The starting design was a 93-residue minibinder that laid its strands and one helix against a loop-rich surface of its target, the 2,3,4,5-tetrahydropyridine-2,6-dicarboxylate N-acetyltransferase from the Patescibacteria group.

Target sequence: MGTRFYHPSGIQIGDGTIIGEYATLDGRGRLTIGNHVDMASQVMLYTSEHDLGDAHFSPIIAPVTIEDYVFIGPRSIILPGVTIGKGAIVAAGAVVTKDVPTMTIVGGVPAKEIGKRAGDIGYRLGRAALFR

Starting binder: GRKVKVNVFIFKMPDFIQVVIQVKNDDVDASDLFEFLEPAFRKNFGKYKLEMSYDENWIFITVEYDPDKDDVDELTDKIADVVKDAVKEFESQ

Co-folded model of the target and the binder:
Amino acid sequence: MGTRFYHPSGIQIGDGTIIGEYATLDGRGRLTIGNHVDMASQVMLYTSEHDLGDAHFSPIIAPVTIEDYVFIGPRSIILPGVTIGKGAIVAAGAVVTKDVPTMTIVGGVPAKEIGKRAGDIGYRLGRAALFR
Amino acid sequence: GRKVKVNVFIFKMPDFIQVVIQVKNDDVDASDLFEFLEPAFRKNFGKYKLEMSYDENWIFITVEYDPDKDDVDELTDKIADVVKDAVKEFESQ
């Protein structure tokens, strides 16, 4: 598995959610992951910033919320304070610095809107997630 | 000199390190700080494949490393030092 947890008591994960291998889940600033979320491998959800050991660079801690039916592609990074709206898609390798609206597809570094999710898209999180 | 406020995020991926820097100052453009960071990274990490860019008030640096040969924690510490030094040099201008 290789998935890393920071402060697990600050992490909530809903029903039907699949978390890929080698993820990083940071609960230091409260991490809420909803129902039927599909996270591919090597996804990083951070609620805190790196401590440089220098008071000039004060650390920040802010919550991350992943709403229901979100898909997060492999090797994506979600920065502290970000909310990923219901049904949104984060493309592989994206670095998400801002909230993602519902049913919106984002990608790139930094992540920007690249499309909208089609209306009634069925989630097959259990079976589909097993073959990533 | 000018004072710079930044948030620095360093993410250790299995085969690369992602550095993300948010410039907080209204009076400092990310592009100006990037002009100090880019040469500092190429000087100190030139043996690694580097991807470097900025967008609005954000700076993005990818340092690809070999997990079988490189110590990611040691590389991360060196990256943090280079960032701190570049910011201090920028402030001294």

All structures and binding changes here were predicted by computer, with nothing measured at the bench.

The binder's first strand set F9, F11 and M13 across a largely hydrophobic target patch including M44, Y46, I77 and L79. From its fourth strand, W58 and F60 covered target L79, T97, V109 and P110. Binder D15, D55 and E56 formed salt bridges with target R75, K112 and K98, respectively, while its second helix leaned on the target loop from L52 to F57. Each variant was made from the best design so far, the incumbent, and compared with it.

The first variant combined N7D, V20I, K84N and E91D, and ranked far worse. Binder N7 had rested against target E49, where an aspartate might be repelled. On the helix, K84 and E91 had hydrogen-bonded to the target's L52 backbone and H56, which shorter side chains might not reach. No reliable pose emerged to check either idea.

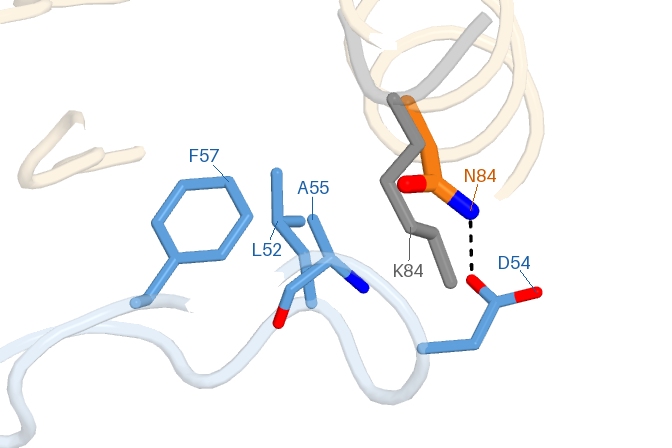
K84N beside target L52, D54, A55 and F57, with the old side chain gray, the new one orange and target residues blue. In every panel, a dashed line is a polar contact in that particular model; some don't hold up in repeat predictions, and the text doesn't count them.

T76L, in the second helix, was expected to hurt. The threonine had grazed target H50, and the leucine found no lasting partner. Elsewhere, binder K12 ended up near target R4, a pairing of positive charges that may have contributed.

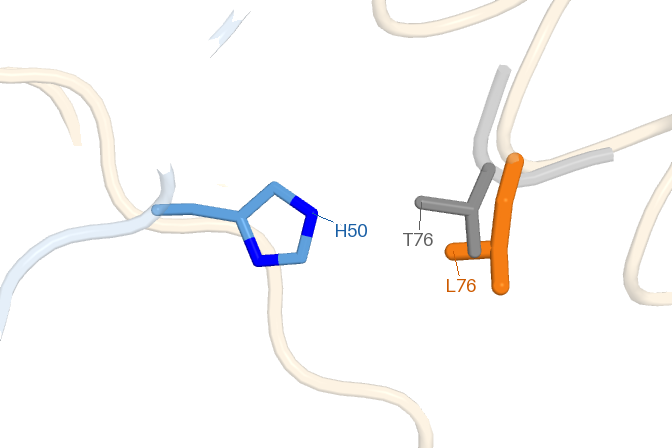
T76L with target H50.

N7G left the ranking about level. Removing this first-strand side chain reduced its packing against target E49 and I60 to a brush with E49. Binder F9 also lost target I60, but binder K24 gained a salt bridge to E49, perhaps compensating. The mutation was not kept.

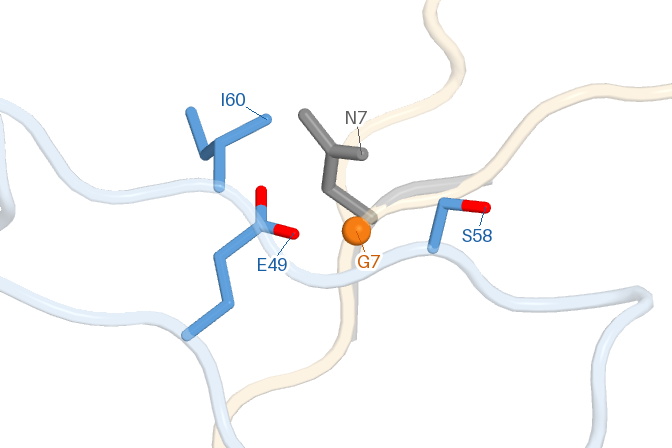
N7G with target E49, S58 and I60.

Together, F11Y, D15T, E56R and V87L gave a predicted loss. Binder Y11 kept the phenylalanine's neighbours, and L87 added target H56 to its contact with F57. Charge looked the likelier problem: T15 gave up the bridge to target R75, R56 put a positive charge near target K98 and K112, and binder K88 lost its bridge to target D54.

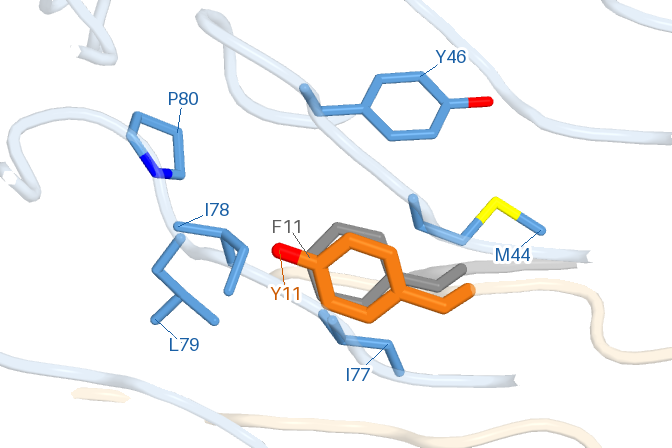
F11Y among target M44, Y46, I77 and L79.

E56D made little predicted difference, so the incumbent stayed. The shorter acid still reached target K98 from its binder loop, preserving the salt bridge.

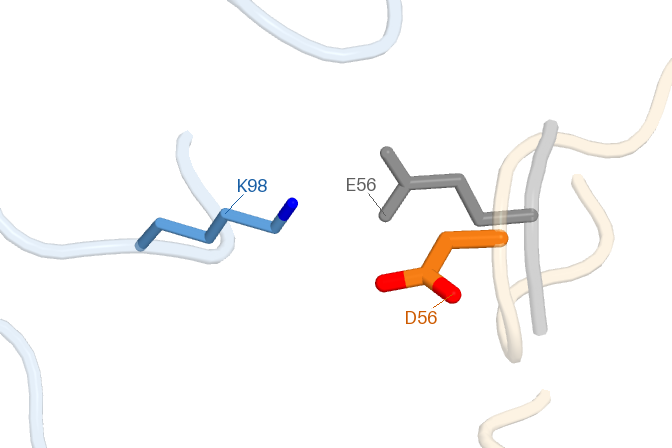
E56D with target K98.

With V6I and F16A, the modelled interaction got weaker. On the first strand, isoleucine sat against target F57 as valine had. On the second, alanine lost the phenylalanine's faint contact with target R75, and nearby binder M13 came off target I77. The ring may have helped support this corner of the interface.

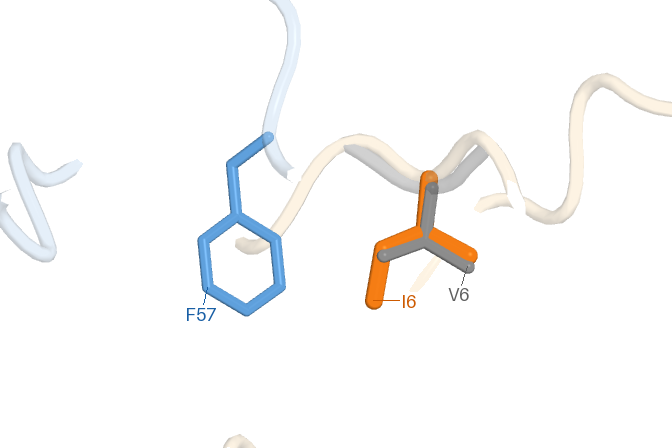
V6I with target F57.

V6I alone ranked about the same as the incumbent and was not adopted. It still met target F57, although binder V87 no longer did. This pointed to F16A as the likely source of the previous loss.

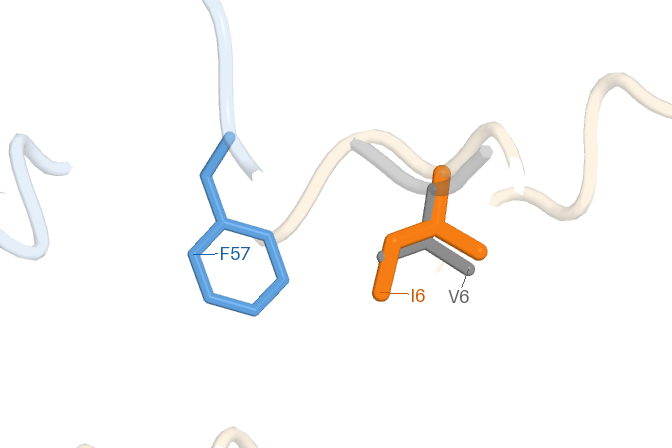
V6I, as a single mutation, beside target F57.

The pair V4L and D55T ranked worse. Binder V4, in a loop, had only skimmed target H56, and leucine made no steady contact. On the third strand, T55 stayed against target P110 but had no charge to pair with K112. The bridges from binder E56 and K88 disappeared too, making lost charge pairing a plausible cause.

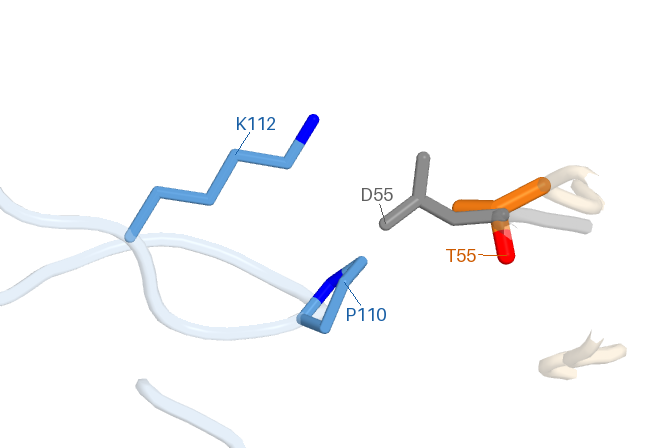
D55T with target P110 and K112.

K12R was predicted to be roughly neutral and was left behind. Both side chains are positive, and at this first-strand position each made only glancing contact with target M44.

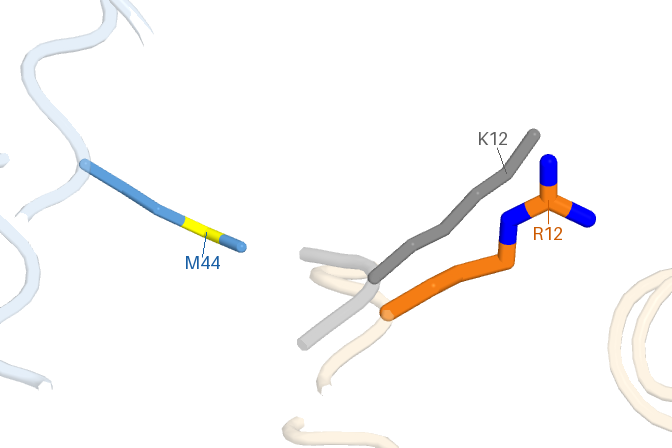
K12R with target M44.

V6L with F16Y brought a predicted gain and became the incumbent. Binder L6 kept target F57 and added a backbone-to-backbone hydrogen bond with target H56. Y16 settled against target R75, a sensible pairing because aromatic rings can lie along arginine's flat, charged end. Either mutation could have been responsible. Meanwhile, binder V87 shifted from target F57 to H56, and binder K88 lost its bridge.

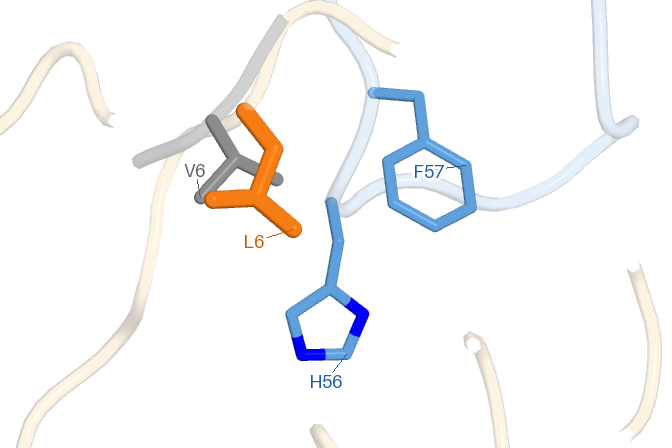
V6L with target H56 and F57.

V8I and D55K produced a large predicted loss, and the binder could not be placed with confidence. On the first strand, V8 had nestled against target L52 and F57 and made a backbone hydrogen bond to E49, a fit that extra bulk might disturb. D55K reversed the charge that had faced target K112, so repulsion was another possibility.

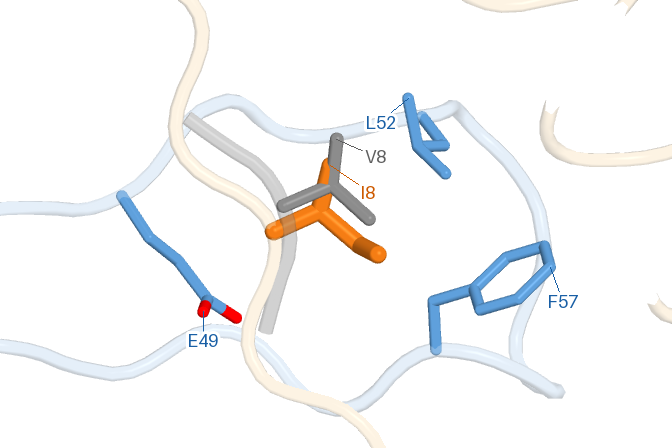
V8I with target E49, L52 and F57.

F60I made the modelled interaction far weaker. The fourth-strand ring had spanned target T97, V109 and P110, and its replacement left no dependable pose. A smaller, branched side chain probably could not cover the same surface, despite being hydrophobic.

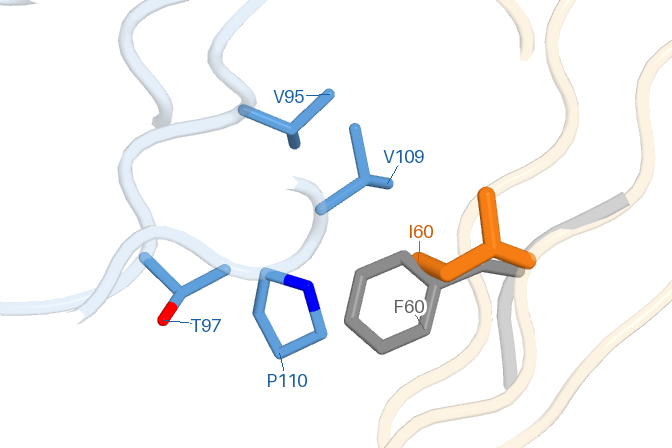
F60I among target V95, T97, V109 and P110.

A variant carrying F11D, D15E, Q18Y and V87S ranked far worse. Putting a charge where binder F11 had met target M44, Y46, I77 and L79 was an obvious suspect. However, the other mutations changed residues touching target R75, I77, V95 and H56, and with the pose uncertain, none could be singled out.

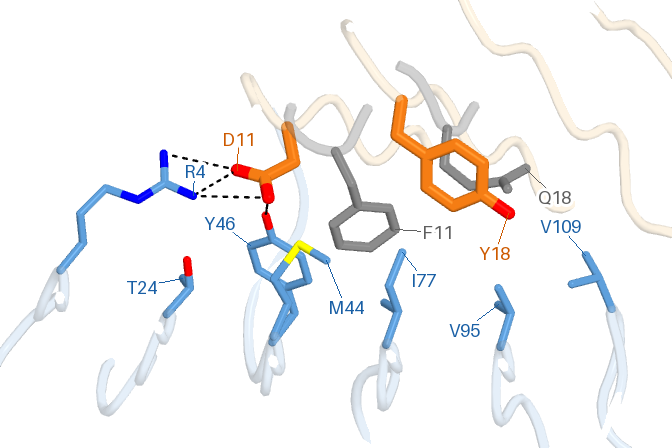
F11D and Q18Y with target residues including M44, Y46, I77 and V95.

L6V, I10W, M13F and E56G were together expected to help, and all were carried forward. Binder W10 lay against target H50 and L52, which isoleucine had hardly reached, and F13 took over methionine's contacts with target M44, R75 and I77. The restored V6 made backbone hydrogen bonds to target H56 and S58, so the H56 bond did not require leucine. G56 gave up the bridge to target K98, apparently an affordable loss. Fuller first-strand packing may explain the gain, though no mutation was tested alone.

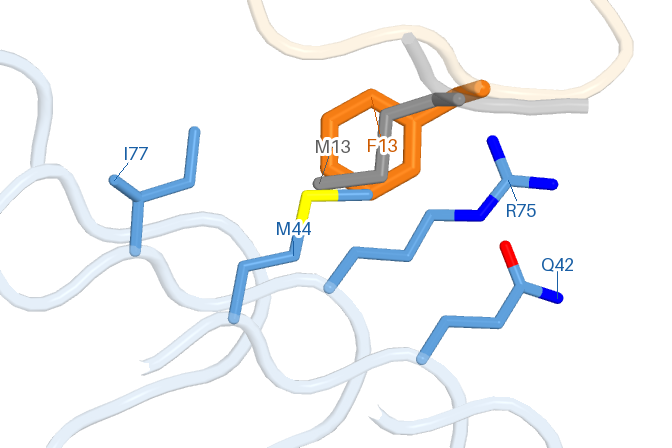
M13F among target Q42, M44, R75 and I77.

K12R, tried on this new incumbent, ranked worse. Arginine again only brushed target M44, but binder K84 lost its packing and hydrogen bond with target L52. The local contacts did not explain why a previously neutral mutation now carried a cost.

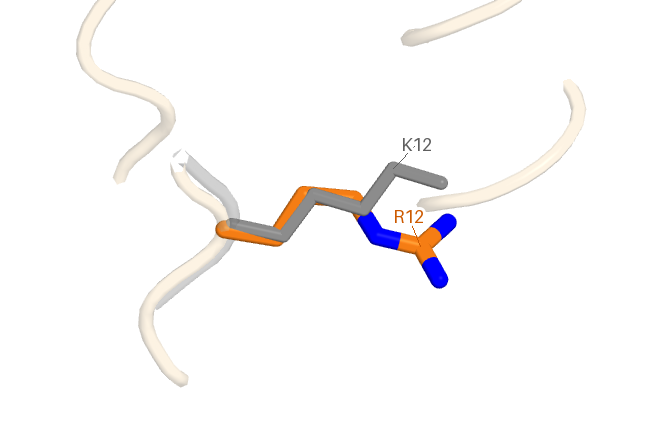
K12R, with no target residue near enough to be drawn.

With W10K, the modelled interaction got stronger, and the mutation was kept. Lysine retained just a light touch on target L52, where tryptophan had covered both H50 and L52. Binder V6 and V8 also lost backbone hydrogen bonds to target H56 and E49, and binder E91 stopped packing against H56. These contacts did not account for the gain, but a large ring at binder position 10 was evidently unnecessary.

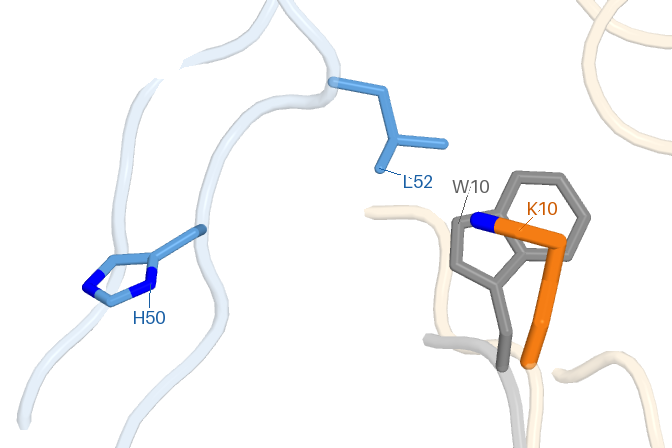
W10K with target H50 and L52.

Combining N7D, F11W, Q18A and K84I was expected to hurt badly, and yielded no trustworthy pose. Tryptophan may have crowded the patch occupied by binder F11, while alanine removed most of a side chain that had met target I77 and V95. Isoleucine could not offer lysine's hydrogen bond to the target's L52 backbone, and D7 again risked repelling target E49. Their separate effects remained unknown.

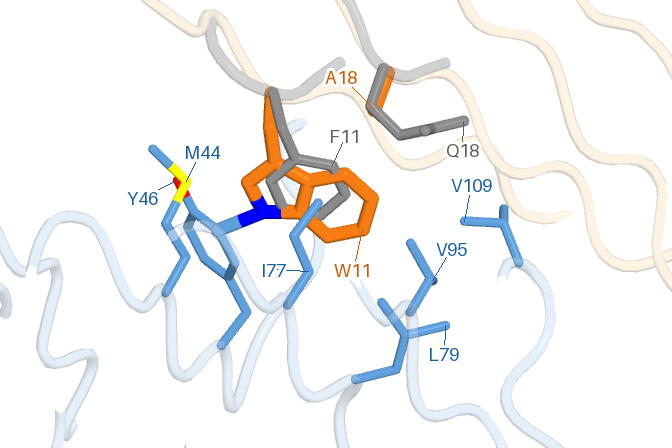
F11W and Q18A with target M44, Y46, I77, L79, V95 and V109.

The best design overall was the W10K variant, which differed from the start by I10K, M13F, F16Y and E56G. It ranked far better than the starting design, and its interface was confidently predicted.

Final binder: GRKVKVNVFKFKFPDYIQVVIQVKNDDVDASDLFEFLEPAFRKNFGKYKLEMSYDGNWIFITVEYDPDKDDVDELTDKIADVVKDAVKEFESQ

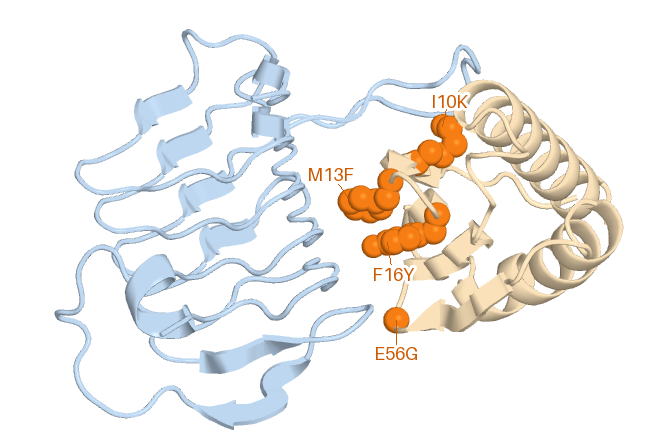
The final complex, with the target pale blue, the binder pale orange and side chains that differ from the start as orange spheres.

For this target, the predictions favored a sheet presenting aromatic side chains: binder F9, F11 and F13 over the target patch around M44, I77 and L79, and binder W58 and F60 over the neighbouring surface around T97. The evidence was most direct for F60, where isoleucine alone caused a large predicted loss. Around that core, they favored acids at binder positions 15 and 55 facing target R75 and K112, a ring at 16 beside R75, and an aliphatic side chain at 6 against target F57. Binder Q18 and K84 also held contacts in the best design, though neither was varied alone.

Binder position 10 ranked better with lysine than tryptophan, and the salt bridge from position 56 appeared dispensable. The predictions argued against shrinking the rings at 16 and 60, against T76L and, in one background, against K12R. More tentatively, since these came in groups, they disfavored a charge at binder position 11, losing the acids at 15 or 55, and positive side chains facing target K98 and K112.